# Reading a nanobody's interface with a Treponema Hpt domain

A histidine, the residue that gives histidine phosphotransfer (Hpt) domains their name, sits at one edge of this binding site. The target is an Hpt domain-containing protein from Treponema, possibly just one domain of it, and the site is mostly helical. Every structure and binding effect here is a model's prediction, plausible perhaps, but never measured.

Target sequence: MNDLNNQNVPKIQKAYEKCGCNYADALERFGSETLVEKIALKFLDDDSFSVLEEKMKGDDIYEKFRAAHGFKGVCANLGFSSLFELASELTEKFRAGQTEGTSEIFKELKNRKESLTGALREAAD

Starting nanobody: QVQLVESGGGLVQAGGSLRLSCAASGFTISNYITYWYRQAPGKEREWVAAIWPGGSVTEYADSVKGRFTISRDNAKNTVYLQMNSLKPEDTAVYYCYVYIDDDYWGQGTQVTVSA

Modelled complex:
């Protein structure tokens, strides 16, 4: 049945799976569930998304690229694959000097980020 | 051609200090979480510390917390590991590591702590 109802599954793993993220990738990279939990919860303190959000309001494509790239890097490291997918798409569009469609991609990225941070906060409780 | 080059290792007496450097080229290191790992002879590679793109978010393995400090100089594209109060158990090859599209490891720098 649904693994999210298994009481032996770490709360942080449930947060990953609820949000379409790759817990196994993070676990392989960090080597322990305790470390994954430590590192993933530090995402709540990370400001790379806020920097991207601020740059999205302006007109400087290169600054948008740098901000998207930074957030993409955080997502890749933490196994936040559903966010990584959209952050990568933004990064490549801005790398190519393109802005068409990026507003819509960013809105979906923000929605997924908010869902993930909510799930992470619940896992920390 | 992503490259990471560690330096600053050496032989030090217990209680001493060393500062390791991880110089990055081919990418901007401040865009990624950067990690220090270490591997003692006959043991598996273990995580030591990490620093986030913002620079103020850091984390440490329990065995080094309070003794080691990870930091970054963006102008030099370099991450550091300040190691204080060194113990013989800290003897290992120290590697810096980033994940971009793939795993990137430096070649390592040897730290030897004598009793």
């Amino acid at each position: 049945m649904n693994d999210l109802n298994n009481q032996n599954v770490p709360k942080i793993q449930k947060a990953y799976e609820k949000c379409g993220c790759n817990y196994a990738d993070a676990l392989e990279r960090f080597g322990s569930e305790t470390l994954v939990e430590k590192i993933a919860l530090k995402f709540l303190d990370d400001d790379s998304f806020s920097v991207l959000e601020e740059k999205m309001k302006g007109d400087d494509i290169y600054e948008k690229f740098r901000a998207a790239h930074g957030f993409k890097g955080v997502c890749a490291n933490l196994g936040f694959s559903s966010l990584f997918e959209l952050a990568s798409e933004l990064t490549e569009k801005f790398r190519a000097g393109q802005t068409e469609g990026t507003s819509e991609i960013f809105k979906e990225l923000k929605n997924r980020k908010e869902s993930l941070t909510g799930a992470l906060r619940e896992a920390a409780d | 051609q992503v490259q990471l080059v560690e330096s600053g290792g050496g032989l030090v007496q217990a209680g001493g200090s060393l500062r390791l450097s991880c110089a990055a080229s081919g990418f901007t290191i401040s865009n990624y979480i950067t990690y220090w790992y270490r591997q003692a002879p006959g043991k598996e590679r273990e995580w030591v510390a990490a620093i986030w793109p913002g620079g103020s978010v850091t984390e440490y393995a329990d065995s080094v917390k309070g003794r080691f400090t990870i930091s970054r100089d963006n102008a030099k594209n370099t991450v550091y590991l300040q190691m204080n109060s060194l113990k013989p158990e800290d003897t290992a090859v120290y590697y810096c590591y980033v994940y971009i599209d793939d795993d990137y490891w430096g070649q390592g720098t040897q730290v030897t702590v004598s009793a």

Residues are numbered sequentially along each chain, not by an antibody scheme. Mutations are always in the binder. Each step is compared with the reference, the best design so far, which changes only when a step improves on it.

## The helical face and its acidic edge

Step 1. What do I33V in CDR1 and Y97R in CDR3 do together?

Prediction: They are predicted to impair binding. Binder I33 rests against target N77 and L78, whereas the shorter valine reaches only N77. Binder R97 gains a hydrogen bond to the backbone of target R29 but brings two positive charges together. Either mutation could be responsible.

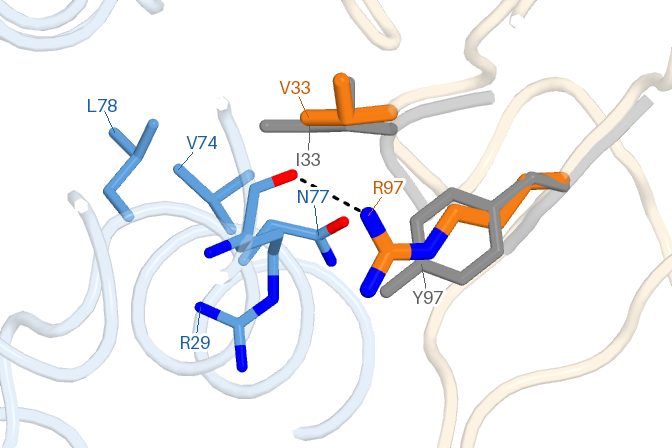
I33V and Y97R near target R29, N77 and L78, with old side chains gray, new ones orange and target residues blue. These views use one predicted model apiece and draw its polar contacts as dashes; the text counts only contacts that most of the models share.

Step 2. How does G54R in CDR2 fare?

Prediction: Predicted affinity is higher, and R54 enters the reference. Glycine only grazes target D47, while arginine forms a salt bridge with it and lies against target V51. Binder S56 also gains a hydrogen bond to D47. A long, positive side chain appears to suit this acidic edge.

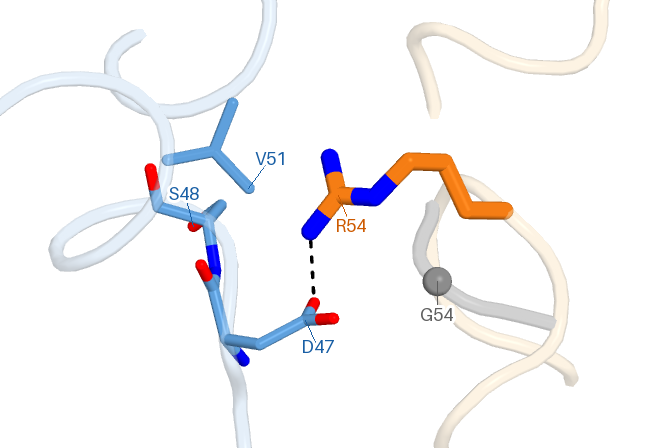
G54R with target D47, S48 and V51.

Step 3. What follows from Y97R and Y99S, both in CDR3?

Prediction: The modelled interface deteriorates sharply. Binder Y99 lies against target R29, A76 and N77, and its backbone hydrogen-bonds to N77; serine keeps only a faint touch on N77. Binder R97 again sits near the like charge of R29. Losing the broad ring is a plausible cause, though it is not tested alone.

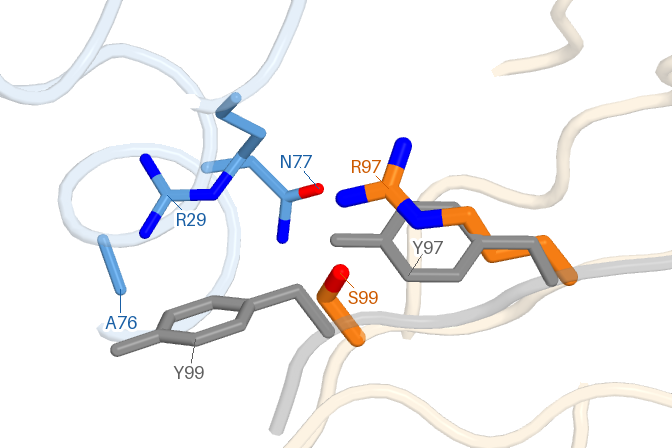
Y99S and Y97R with target R29, A76 and N77.

## The lysine patch and the rim

Step 4. What happens when E59D in CDR2 accompanies Y97R?

Prediction: The pair is predicted to be advantageous, and both are carried forward. Aspartate keeps glutamate's salt bridge to target K38 and its contact with K42, although binder Y60 and D62 lose their bonds to K38. Where binder Y97 only brushes target R29, arginine lies against it and hydrogen-bonds to its backbone. Neither mutation can be credited separately.

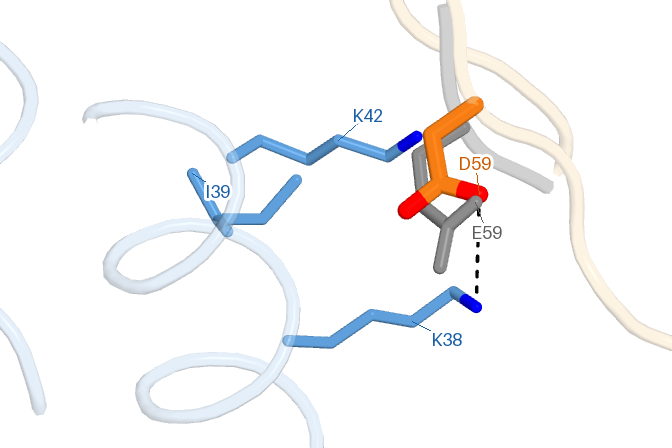
E59D with target K38, I39 and K42.

Step 5. How do V57I and D59E in CDR2 affect binding?

Prediction: Predicted affinity is lower. Isoleucine adds target D46 to valine's contacts with K42 and D45, and glutamate adds a salt bridge to K42. However, binder W52 loses target F43 and D46, and binder Y32 loses G73. The longer side chains may gain their contacts at the expense of the fit nearby.

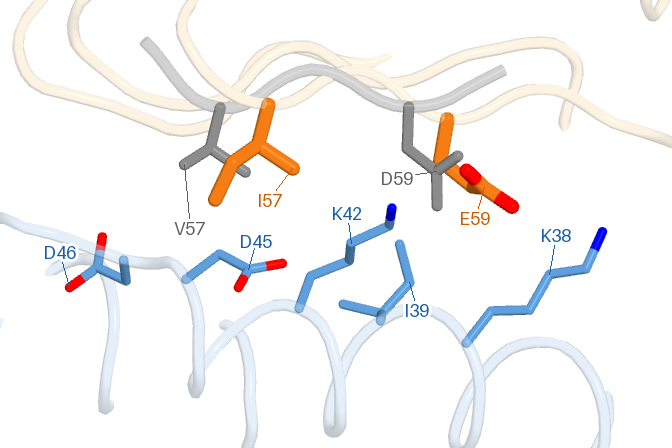
D59E and V57I with target K38, K42, D45 and D46.

Step 6. What is the effect of Y35W in CDR1 with Y99S?

Prediction: It is predicted to be severely damaging. Tryptophan keeps binder Y35's contact with target F30 but not its hydrogen bond to N77. Serine retains position 99's backbone bond to N77 while giving up the ring's packing and a hydrogen bond to target R29. Both large drops so far include Y99S.

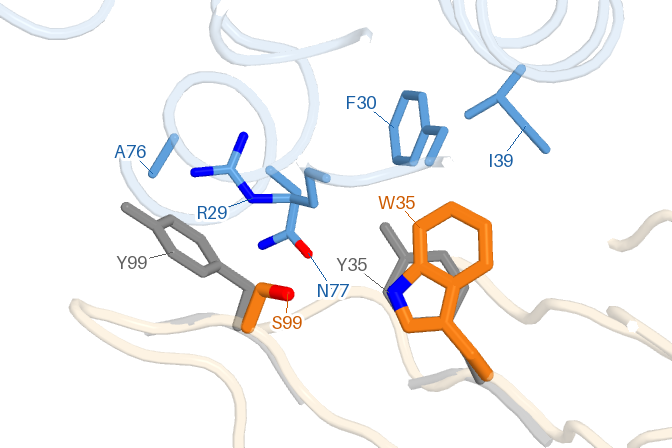
Y99S and Y35W with target R29, F30, A76 and N77.

Step 7. What comes of R54G and D59E, which restore two starting residues?

Prediction: The modelled interface deteriorates. Binder R54 rests on target V51 in this reference, and glycine gives that up. Glutamate still touches target K38 and K42 but makes no salt bridge, and binder W52 loses target F43 and L78. The result fits the benefit of arginine in step 2, though D59E may contribute.

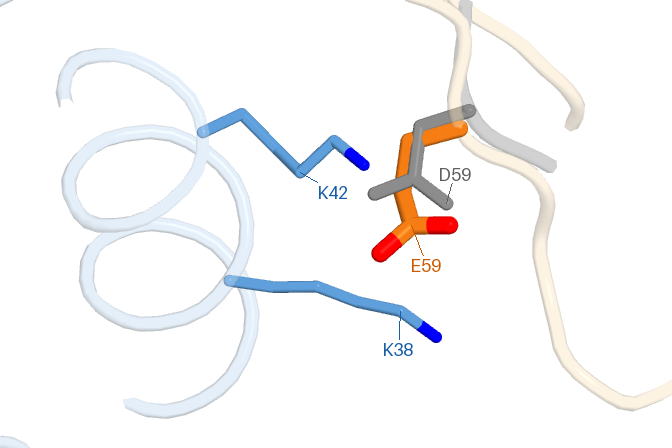
D59E with target K38 and K42.

## Around target R29, F30 and N77

Step 8. How do Y32V and Y35F in CDR1 fare?

Prediction: They are predicted to impair binding. Binder Y32 hydrogen-bonds to the histidine, target H69, and covers G73; valine makes no lasting contact. Phenylalanine at 35 stays against target F30 but lacks the hydroxyl that bonds to N77. Either loss could matter.

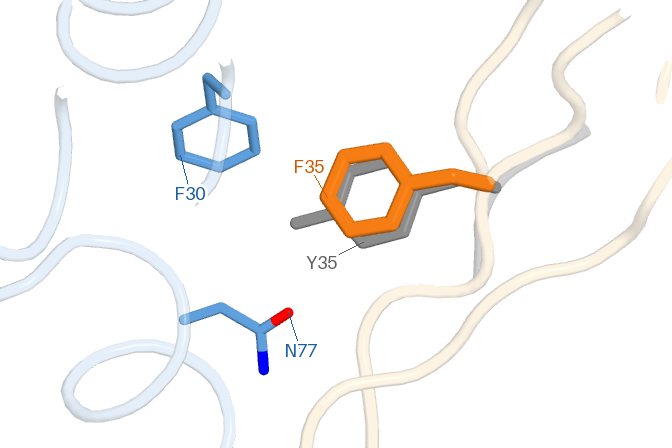
Y35F with target F30 and N77.

Step 9. What do R54I and Y99R do?

Prediction: Predicted affinity is much lower. Isoleucine touches target D47 and S48 as well as V51, but cannot pair with a charge. Arginine at 99 still contacts target R29 and N77, yet loses tyrosine's hydrogen bonds and its contact with A76. It also sets a positive charge beside R29, which probably adds to the cost.

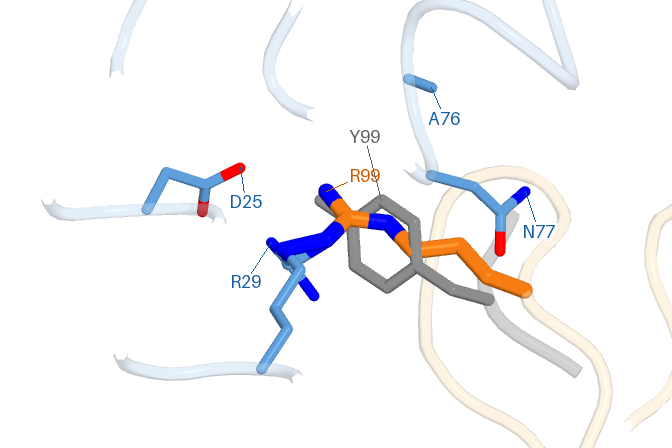
Y99R with target R29, A76 and N77.

Step 10. What happens with the aliphatic pair Y35M and Y99I?

Prediction: The modelled interface deteriorates greatly. Methionine touches target F30 without tyrosine's hydrogen bond to N77. Isoleucine still meets target R29 and N77, but loses A76 and the hydrogen bond to R29. Hydrophobic bulk alone seems a poor substitute for these tyrosines.

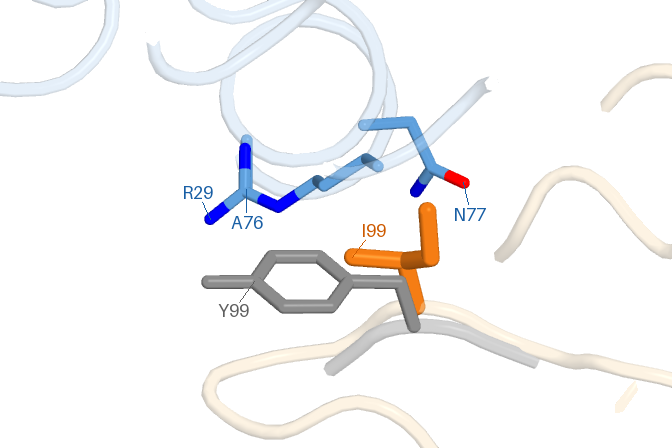
Y99I with target R29, A76 and N77.

Step 11. What about R97Y with Y99S, which shifts the tyrosine along CDR3?

Prediction: The swap is predicted to be highly damaging. Binder Y97 hydrogen-bonds to target R29 but loses arginine's packing there, and S99 keeps only the backbone bond to N77. Y99S now accompanies a large drop with either residue at 97, which points to position 99.

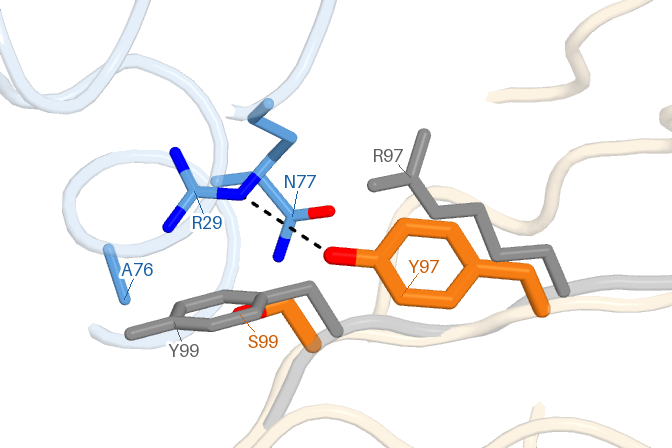
Y99S and R97Y with target R29, A76 and N77.

## The hydrophobic center and the periphery

Step 12. How do I29F in CDR1 and W52F in CDR2 affect binding?

Prediction: They are predicted to improve it, and both join the reference. Binder position 29 has no stable target contact before or after. The smaller ring at 52 keeps target I39, K42, D46, V74 and L78, losing only F43, while binder N31 gains contact with G70. The contacts do not clearly explain the gain.

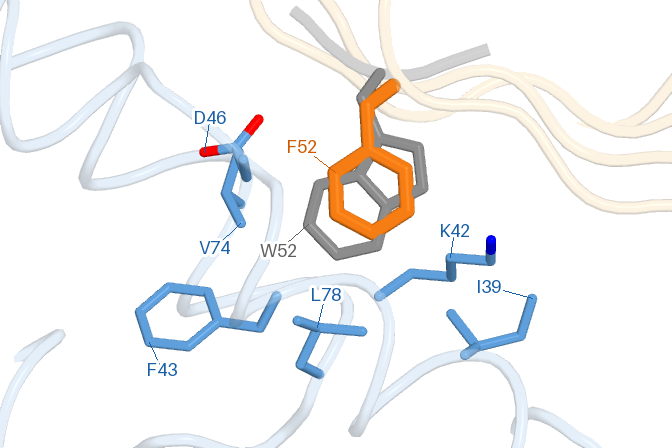
W52F with target I39, K42, F43, D46, V74 and L78.

Step 13. What does the charge reversal D102R in CDR3 do?

Prediction: It is predicted to be tolerated, with essentially no change, and is not kept. Neither side chain holds a contact with the target, so the charge here probably matters little.

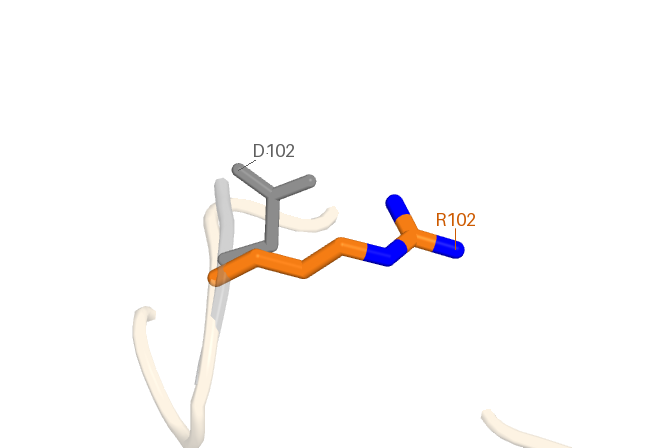
D102R, with no target residue close enough to be drawn.

Step 14. What follows from Y35F with R54Y?

Prediction: Predicted affinity is lower. Binder F35 again keeps target F30 and loses the hydrogen bond to N77. Tyrosine at 54 spreads over target D47, S48 and V51, but gives up the salt bridge that arginine makes to D47 in this reference. Wider contact apparently does not repay the lost polar bonds.

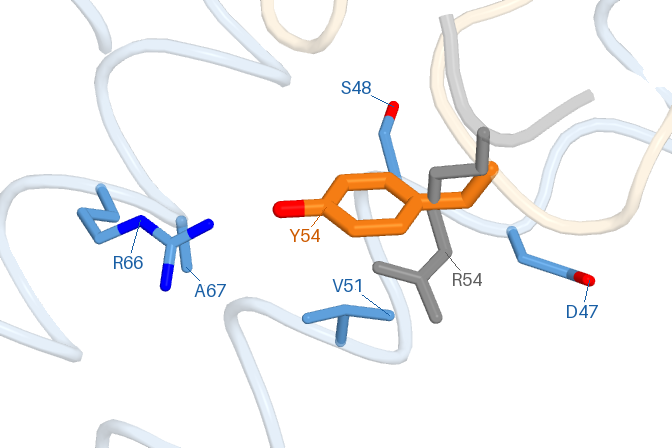
R54Y with target D47, S48 and V51.

Step 15. How do F52L and D59P in CDR2 fare?

Prediction: They are predicted to impair binding severely. Binder F52 sits snugly among target I39, K42, D46, V74 and L78, whereas leucine only skims I39, D46 and L78. Proline touches target I39 and K42 but loses aspartate's salt bridge to K38. An underfilled center and a constrained backbone are both plausible causes.

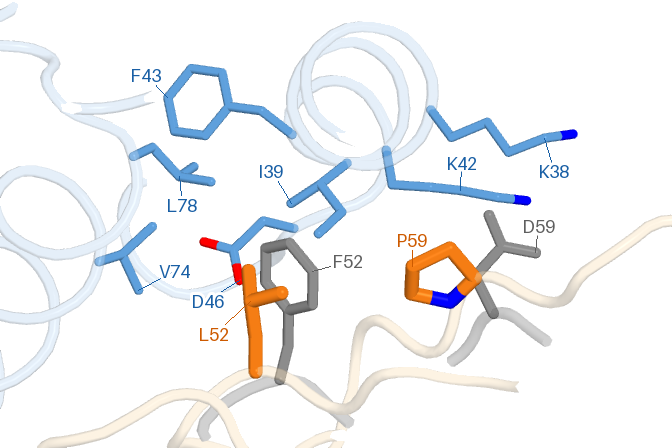
F52L and D59P with target I39, K38, K42, D46, V74 and L78.

## From target H69 across to K38

Step 16. What is the effect of N31L and Y35W in CDR1?

Prediction: The modelled interface improves, and both mutations are carried forward. Leucine stays against target H69, losing asparagine's hydrogen bond to it and the contact with G70. Tryptophan drops the hydrogen bond to target N77 but reaches I39 as well as F30. The backbones of binder L31 and I33 now bond to N77, perhaps compensating. Y35W's presence here suggests that Y99S drives the loss in step 6.

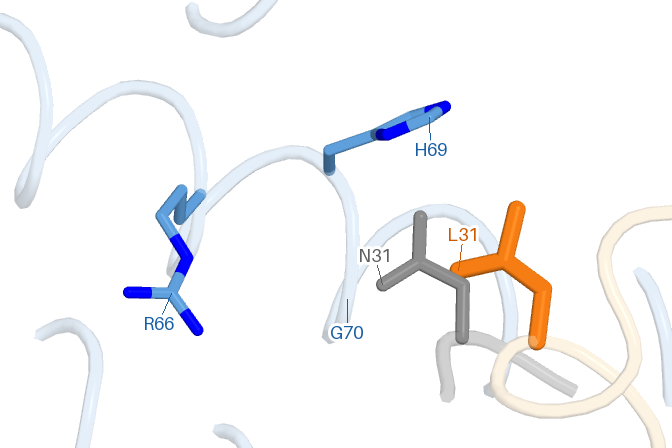
N31L with target H69 and G70.

Step 17. What do I33R and Y99F do?

Prediction: Predicted affinity is far lower, and the model cannot place the binder reliably, so new contacts are unknown. In the reference, binder I33 lies against target N77, while Y99 rests on E28 and R29 and hydrogen-bonds to E28. Crowding by arginine or the loss of tyrosine's hydroxyl might be responsible.

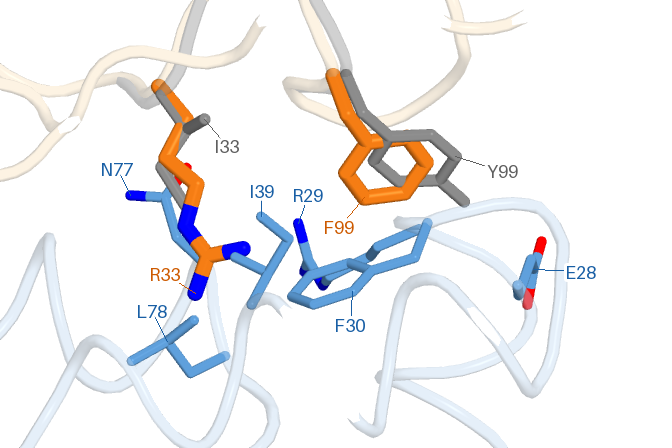
I33R and Y99F, laid onto the earlier design's pose, with target E28, R29, F30 and N77.

Step 18. What happens with D59A alone?

Prediction: Predicted affinity is about the same, and D59 stays. Alanine still touches target K42 but loses the contact and salt bridge with K38. That bridge therefore seems dispensable, which suggests that step 15 suffers from leucine or proline rather than from the missing charge.

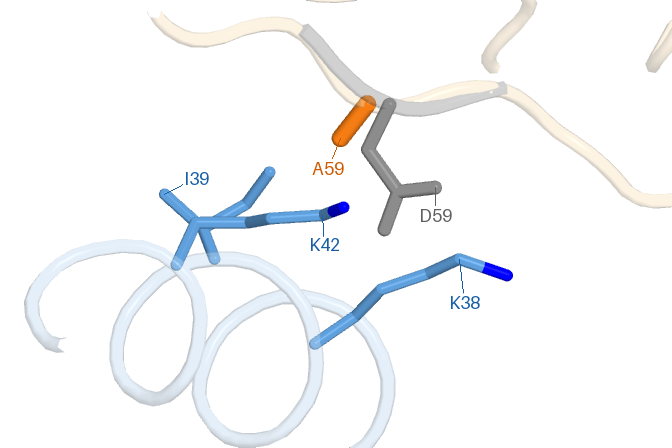
D59A with target K38, I39 and K42.

## What this target wants

The best design is the reference from step 16, carrying I29F, N31L, Y35W, W52F, G54R, E59D and Y97R. Its predicted binding is far better than the start's, and its interface is modelled with confidence.

Final nanobody: QVQLVESGGGLVQAGGSLRLSCAASGFTFSLYITWWYRQAPGKEREWVAAIFPRGSVTDYADSVKGRFTISRDNAKNTVYLQMNSLKPEDTAVYYCRVYIDDDYWGQGTQVTVSA

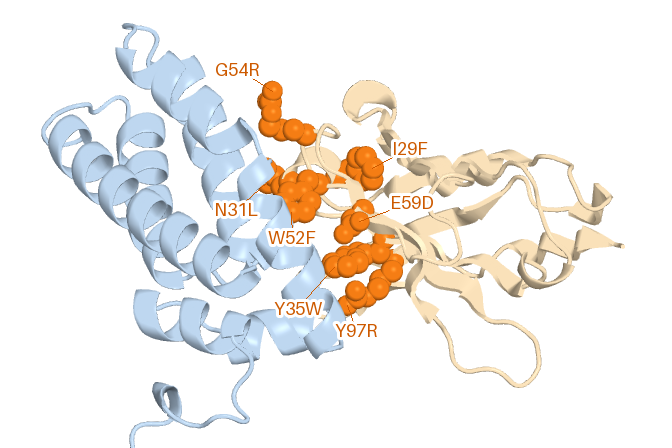
The whole final complex, with the target pale blue, the binder pale orange and side chains that differ from the start as orange spheres.

The predictions favor an aromatic center: phenylalanine at binder 52 against target I39 and L78, and tryptophan at 35 against F30 and I39, beside framework W47. They favor tyrosine at binder 99, next to target E28 and R29. Every replacement there comes with a large predicted loss, though always alongside another mutation.

At the edges, they favor arginine at binder 54 facing target D47, the only gain traced to a single mutation. Binder L31 and I33 hold target N77 through their backbones, and R97 bonds to the backbone of R29. The support for these residues comes from paired changes only.

The predictions argue against shrinking binder 32 or 33, against phenylalanine or methionine at 35, against leucine at 52 with proline at 59, and against lengthening 57 and 59 together, all judged in pairs. Charge at binder 59 and 102 appears to matter little.